Designing a minibinder against adenosylcobinamide kinase

The target is adenosylcobinamide kinase from Atribacterota.

Target sequence: MPEPYKQTVLILGGARSGKSSLAQQMARESGLPVVYLATGVITDVEMKERVQKHRESRPQSWVTKETPYGGFGQMNENWSGKAVLLDCITFLVNNLLLREDKEEVVYQQLLKELGFLFEKHQQEGFYFLIVSNETGMGIVPEYPLARTFRDLQGRINQWLASRANHVYMVLAGIPVRIKGEE

Starting binder sequence: HLSPRRQRLPEKHRANGALILAEQGEELGQPLEDTEESFNKYVEVVKSFPDDADPVDIQREFLKSL

The predicted pose of the binder on its target:
Amino acid sequence: MPEPYKQTVLILGGARSGKSSLAQQMARESGLPVVYLATGVITDVEMKERVQKHRESRPQSWVTKETPYGGFGQMNENWSGKAVLLDCITFLVNNLLLREDKEEVVYQQLLKELGFLFEKHQQEGFYFLIVSNETGMGIVPEYPLARTFRDLQGRINQWLASRANHVYMVLAGIPVRIKGEE
Amino acid sequence: HLSPRRQRLPEKHRANGALILAEQGEELGQPLEDTEESFNKYVEVVKSFPDDADPVDIQREFLKSL
């Protein structure tokens, strides 16, 4: 892939679709040093298991950063020439909603945080992989927070897709390109 | 439908528990089972924190309990 440092790839899928595994595989296959931005929580048990299963999970050489609420504007490391994998938007939206109930406040915070990453991408150049849930959360619709969550995820997915060079939908482990040329 | 036990938690903790059980296992390569036992663990962890606790600290403690 010529000039991967200019590429932004959005990987969408439902729960248990294989979207995270695909994104991690794409990062590995790039051959680039990887910065993994984890919005889910990483535990000591999880790290020990990965060391024991090293060939089937994230390589030990990846730099992993916990970013459950973002904090991207305070990251001063230079990522030029690297792959940056944001996994995932779903947890980021959820985590922000756990702190703030108001949809528009959370949406503006999401735009601010993700804006820092796209600005950094423009300035430094890195292979940018973003994982997000498209549908099928499995949460019962009668939760008011579940409706707000689905609305926010849909809005932010549209915002991300408008800025990505390629968009894939993962269906039953099979990626389908829905935006971008080969 | 919510189970009676899940209905007793504040709404945001119900949503967080459901998300953890549904999605976090994909990152681990092993799905987390959504069972009465796993949800009981989650309820116990939530109750061990003050009402204004950081939800991520609750999530971290729950994952350690598995």
């Amino acid at each position: 892939m010529p000039e991967p440092y200019k590429q932004t790839v959005l990987i969408l899928g439902g729960a248990r679709s294989g979207k995270s595994s695909l994104a991690q595989q794409m990062a590995r296959e790039s051959g680039l040093p990887v910065v993994y931005l984890a919005t889910g929580v990483i535990t000591d048990v999880e790290m020990k298991e990965r060391v024991q299963k090293h060939r089937e999970s994230r390589p030990q050489s990846w730099v992993t950063k916990e970013t459950p609420y973002g904090g991207f504007g305070q990251m001063n490391e230079n990522w030029s020439g690297k792959a940056v994998l944001l996994d995932c938007i779903t947890f980021l939206v959820n985590n922000l909603l756990l702190r703030e109930d108001k949809e528009e406040v959370v949406y503006q915070q999401l735009l601010k945080e993700l804006g820092f990453l796209f600005e950094k991408h423009q300035q430094e150049g890195f292979y940018f992989l973003i994982v997000s849930n498209e549908t099928g959360m499995g949460i019962v619709p009668e939760y008011p927070l579940a409706r707000t969550f689905r609305d926010l995820q849909g809005r932010i997915n549209q915002w991300l897709a408008s800025r990505a060079n390629h968009v894939y939908m993962v269906l039953a482990g099979i990626p389908v390109r829905i935006k971008g040329e080969e | 439908h919510l189970s009676p036990r899940r209905q007793r938690l504040p709404e945001k903790h119900r949503a967080n528990g459901a998300l953890i059980l549904a999605e976090q296992g994909e990152e681990l390569g092993q799905p987390l089972e959504d069972t009465e036992e796993s949800f009981n663990k989650y309820v116990e962890v939530v109750k061990s924190f003050p009402d204004d606790a950081d939800p991520v600290d609750i999530q971290r403690e729950f994952l350690k309990s598995l």

Every structure and every verdict on binding here comes from computation, and none from experiment.

We begin with P4K, Q24Y and E27F, which together give a predicted gain. The starting binder has no reliable placement on the target, but this mutant does. Its Tyr24 rests on target Gly40 and Phe91 and hydrogen-bonds to the backbone of Val41, while its Phe27 lies against target Tyr36, Ala38, Gly40, Ile42 and Phe91. Lys4 makes no lasting contact. Aromatic rings plausibly suit this largely nonpolar patch, though we cannot credit any single change. This mutant becomes the reference, the best design so far, on which we build and against which we compare.

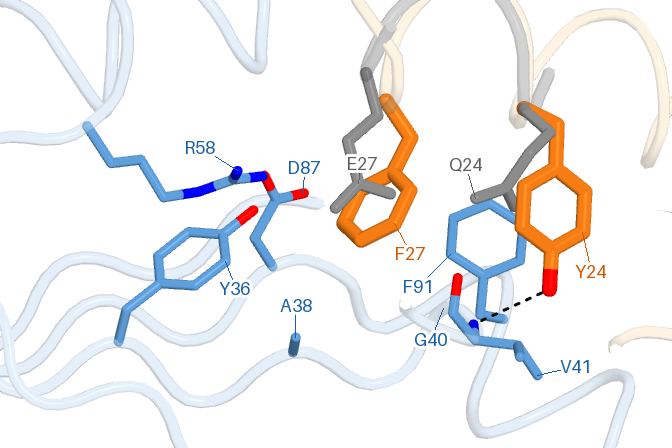
E27F and Q24Y near target Tyr36, Gly40, Val41 and Phe91, with old side chains in gray, new ones in orange and target residues in blue. Dashes in these pictures mark polar contacts in a single prediction; the text goes by what most predictions agree on, which may be fewer bonds.

Next comes H13Q, which is predicted to be helpful. Neither histidine nor glutamine at this spot in the binder's first helix stays in touch with the target, so the contacts offer no explanation. Gln13 joins the reference.

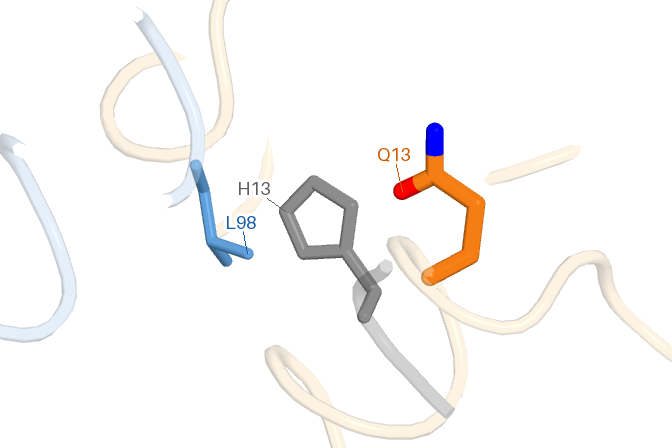
H13Q, shown with target Leu98.

Pairing A22E with P31D brings a predicted loss. Binder position 22 only grazes target Ala15 and Arg16, as alanine or as glutamate, and loop position 31 has no regular contact either way. Removing a proline may loosen the loop, but the interface shows no clear cause. We keep the reference.

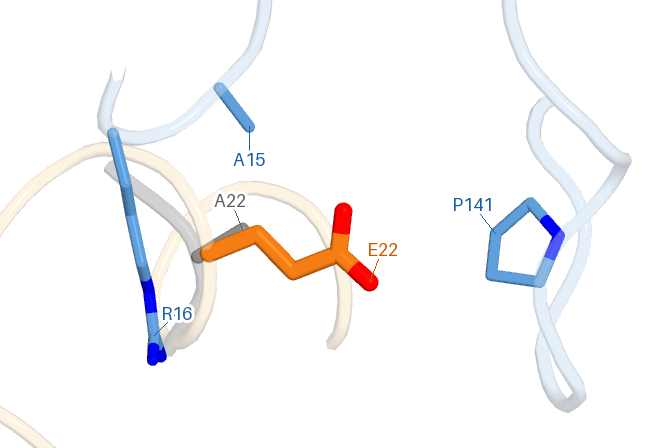
A22E beside target Ala15, Arg16 and Pro141.

With A22E and V45A, the predicted loss is large. The binder no longer settles into a dependable pose. Its Val45, in the second helix, had no lasting contact with the target, so shrinking it might weaken the binder's own core, although its effect cannot be separated from that of Glu22. The pair is dropped.

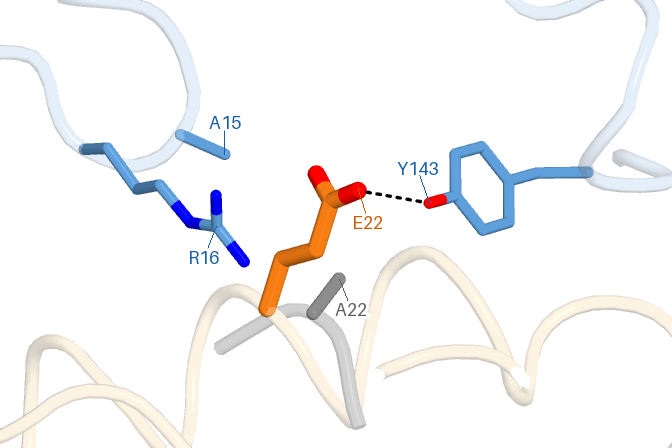
A22E with target Ala15, Arg16 and Tyr143.

L28V together with L32Y is predicted to be very harmful. In the reference, binder Leu28 leans on target Met47, and the backbone of loop residue Leu32 hydrogen-bonds to target Arg16. In the mutant, the whole placement becomes uncertain. Valine is shorter and less comfortable in a helix, and tyrosine may crowd the loop, so either could be responsible. Both leucines stay.

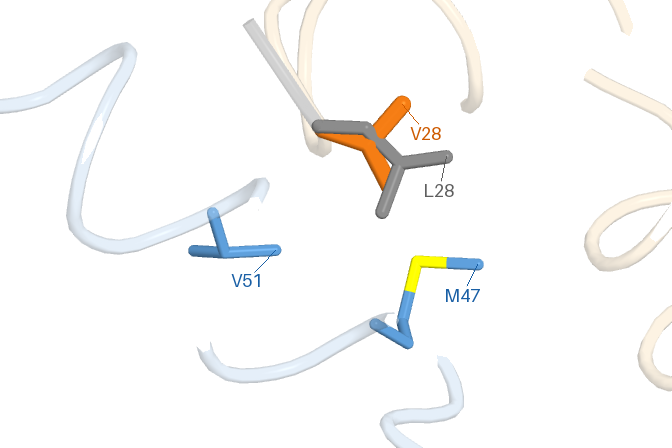
L28V next to target Met47 and Val51.

Now take A15I and E23V, a predicted loss. Binder Glu23 had a salt bridge with target Lys19, a hydrogen bond to Asn133, and packing against Ala15 and Phe91. Val23 makes only packing contacts, with target Phe91, Asn94 and Phe149. Binder position 15 goes from brushing several residues to resting on target Leu145. The pose shifts, bringing binder Ala18 and Leu19 onto the target and costing Glu11 its contacts with target Tyr143 and Leu145. The new nonpolar contacts may not repay the lost polar ones, and we carry neither change forward.

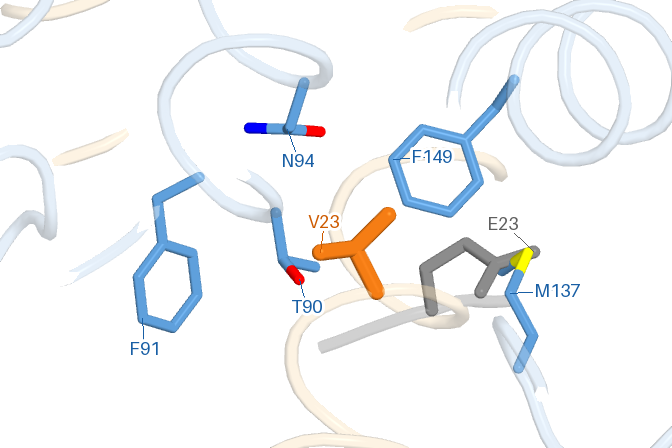
E23V near target Phe91, Asn94 and Phe149, with the old binder superimposed on the new pose.

Combining E11V and V56A produces a large predicted loss. Binder Glu11 lay against target Tyr143 and Leu145 and hydrogen-bonded to the Leu145 backbone, while Val56, in the third helix, nestled against target Pro68, Tyr69 and Asn95. Valine cannot make that side-chain bond and alanine fills less space, so two separate footholds are probably weakened at once. No convincing pose remains, and the reference stands.

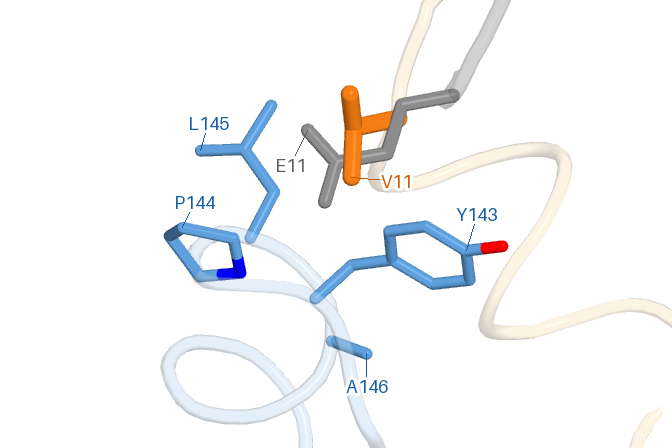
E11V by target Tyr143, Pro144, Leu145 and Ala146.

The triple mutant Y24W, F27V and L32F is predicted to be strongly harmful. Again the binder cannot be placed with any certainty. Its Tyr24 and Phe27 had shared target Gly40 and Phe91, and tryptophan may be too bulky there, or valine too small. This is also the second mutant with a ring at binder position 32 to lose its pose, though both carry other changes. We set all three aside.

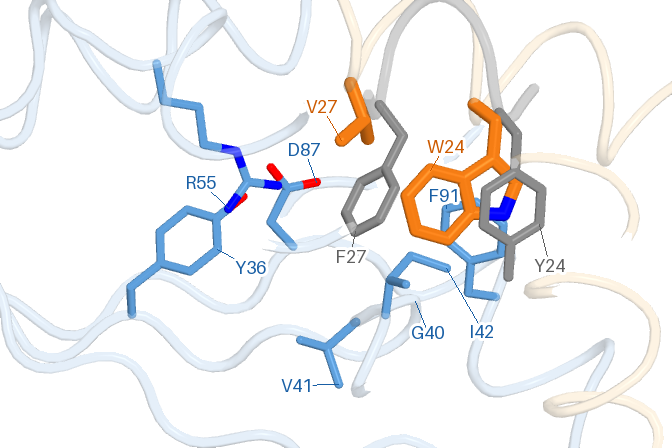
F27V and Y24W among target Gly40, Val41, Ile42 and Phe91.

For F49M with Q59M, we see a large predicted gain. Binder Gln59 hydrogen-bonded to target Asn95, whereas Met59 lies against target Val41, a natural partner for a flexible nonpolar chain. Loop position 49 has no persistent target contact before or after. The first helix also changes partners: binder Arg8 forms a salt bridge with target Asp101, Leu9 meets Leu98, and Lys12 bonds to the Leu97 backbone. Meanwhile, binder Glu11 gives up target Tyr143 and its bond to Leu145, and Asn16 leaves Leu98. The benefit may come from this wider adjustment, and both methionines enter the reference.

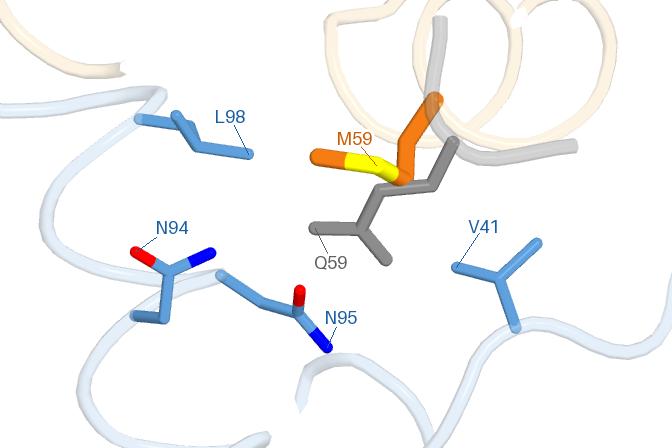
Q59M with target Val41, Asn94, Asn95 and Leu98.

Q30D, on its own, is predicted to be very harmful. Gln30, in a binder loop, hydrogen-bonds to target Arg50, and Asp30 turns that into a salt bridge, which sounds attractive. But binder Lys12 stops packing against target Leu97 and Ile20 leaves Phe149, even as Asn16 and Leu19 pick up target Asn94 and Thr90. Perhaps the shorter side chain reaches its partner at a cost to the fit elsewhere. We retain glutamine.

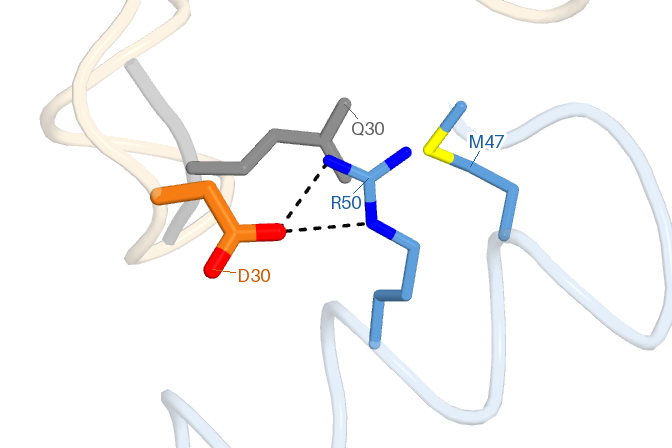
Q30D beside target Met47 and Arg50.

P10I and A22E together yield a predicted gain. Binder Glu22 now rests on target Ala15, where alanine made only glancing contact, and position 10 has no steady partner either way. Binder Lys12 loses a bond to the target's Leu98 backbone, and Val56 loses contact with Asn95. Replacing a proline may steady the first helix. Since A22E also appeared in two losing pairs, its own worth remains unsettled. This mutant is the new reference.

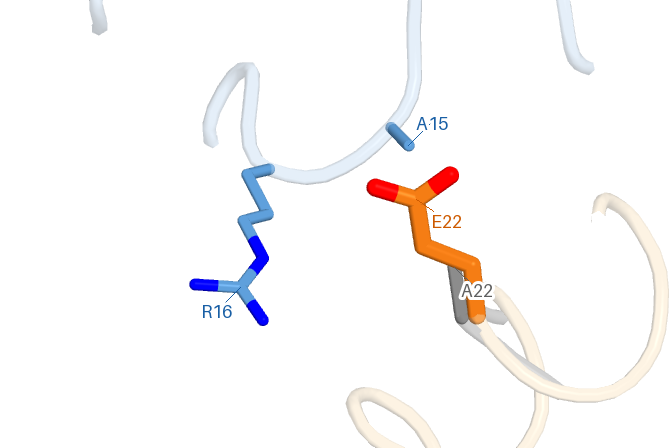
A22E next to target Ala15 and Arg16.

E11S with I20L is predicted to be harmful. Binder position 11 by now only skims target Leu145, and serine does the same. Binder Ile20 touches both Asn94 and Phe149 on the target, but Leu20 keeps only Asn94. That suggests side-chain shape matters here, although the serine could contribute too. The reference is unchanged.

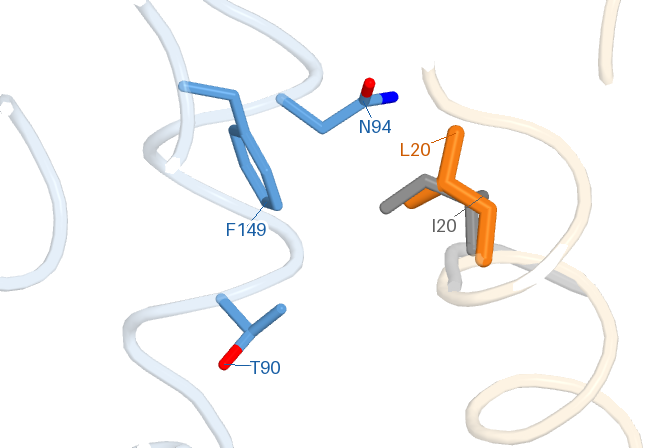
I20L near target Thr90, Asn94 and Phe149.

A predicted loss follows from A15F and R60L. Binder Phe15 meets the same target residues as alanine did, Tyr143, Leu145 and Ala146, and Leu60 adds target Asp44 and Met47 to the Val41 contact that arginine made. Binder Glu11 settles onto target Leu145, but Arg8 no longer packs against Asp101, and Arg14 leaves Tyr143. The ring may push its neighbours away, or leucine may sit poorly beside an acidic residue. Neither change is kept.

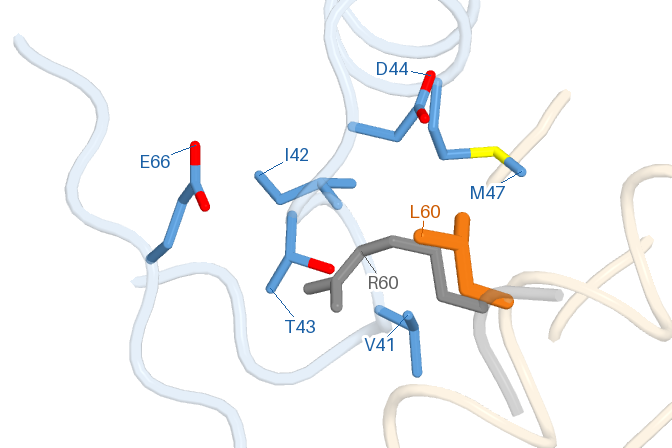
R60L with target Val41, Asp44 and Met47.

The single change L28M is predicted to be harmless, with no real gain or loss. Binder Leu28 lay against target Met47, while Met28 lies against Glu46 and makes a backbone hydrogen bond to Arg50. This end of the first helix seems to accept either side chain, and we stay with leucine.

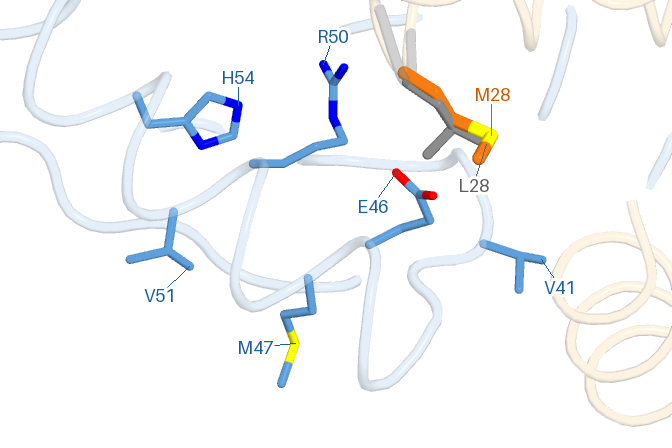
L28M alongside target Glu46, Met47 and Arg50.

N16P gives a large predicted loss. The contacts hardly explain it, since proline touches target Phe149 just as asparagine does, and binder Lys12 even regains its bond to the target's Leu98 backbone. Proline, however, lacks the backbone hydrogen that a helix needs, so it probably strains the binder's main contact helix. Asn16 remains.

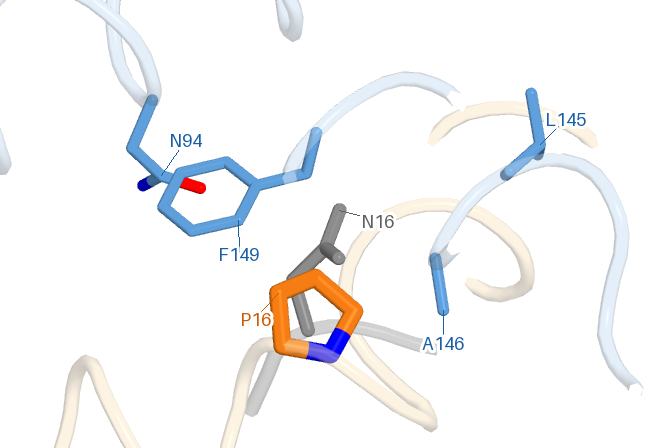
N16P near target Asn94, Leu145, Ala146 and Phe149.

When we make K12L and P55V, the result is a predicted loss. Binder Lys12 packs against target Leu97 and Leu98, bonds to the Leu97 backbone and forms a salt bridge with Asp101. Leu12 keeps the packing and adds target Leu145, but loses both polar links, though binder Arg8 takes over the backbone bond. Binder Val55 adds target Tyr69 to proline's contacts with Leu98 and Arg99. The missing charge is a plausible cause, unproven in a double mutant, and we discard both changes.

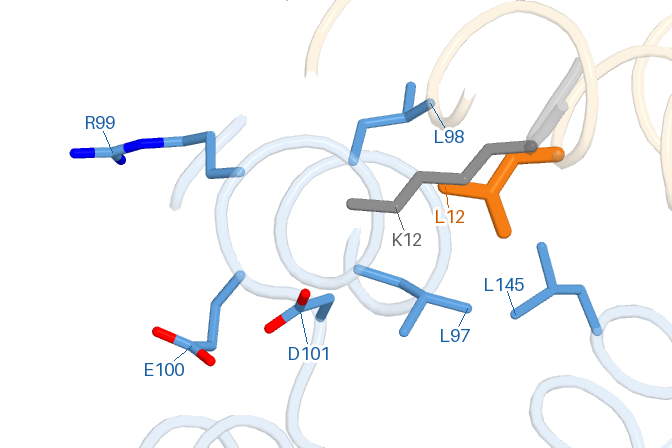
K12L by target Leu97, Leu98, Asp101 and Leu145.

A15E with D54H is predicted to be severely harmful. Binder Glu15 keeps alanine's packing and adds hydrogen bonds to the backbone of target Leu145 and Ala146. But where binder Asp54 touched and hydrogen-bonded to target Tyr69, His54 has no lasting contact. Binder Arg14 also leaves target Tyr143, and Tyr24 no longer packs against Val41. Losing the Tyr69 link, or putting a charge into a snug nonpolar site, could account for the result. The reference holds.

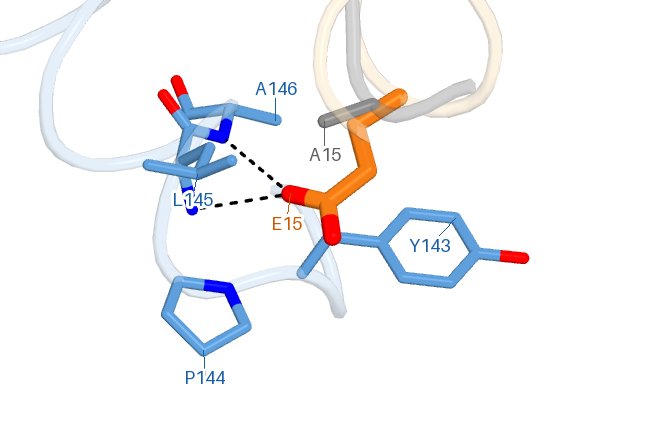
A15E with target Tyr143, Pro144, Leu145 and Ala146.

The best design overall is therefore the reference reached with P10I and A22E, which also carries P4K, H13Q, Q24Y, E27F, F49M and Q59M. It shows a large predicted gain over the start and has a confidently modelled interface.

Final binder sequence: HLSKRRQRLIEKQRANGALILEEYGEFLGQPLEDTEESFNKYVEVVKSMPDDADPVDIMREFLKSL

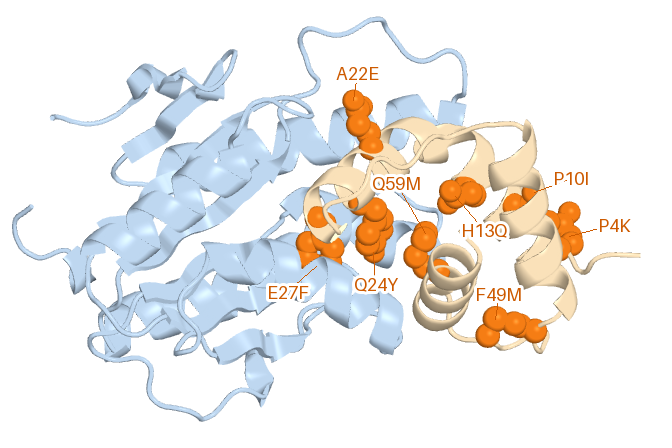
The final complex, with the target in pale blue, the binder in pale orange and side chains that differ from the start as orange spheres.

So what does this target want? The predictions favor a long, unbroken first helix, with binder Tyr24 and Phe27 presenting rings to the target's Gly40 to Ile42 stretch and Phe91. They favor Leu19 and Ile20 against target Phe149, a small Ala15 by target Tyr143 and Leu145, and leucine or methionine at binder position 28. From the third helix, nonpolar Pro55 covers target Leu98, Val56 meets Pro68 and Tyr69, and Met59 meets Val41.

Around that packing, the predictions favor matched polar partners: binder Arg8 and Lys12 for target Asp101, Glu23 for Lys19 and Asn133, Gln30 for Arg50, and Asp54 for Tyr69. The clearest things to avoid are proline at binder position 16 and aspartate at 30, each predicted to be very harmful alone. More tentatively, since these changes came in combinations, the predictions argue against enlarging binder Ala15, putting rings at 32, shrinking Phe27, Val45 or Val56, and trading salt bridges for extra nonpolar contact.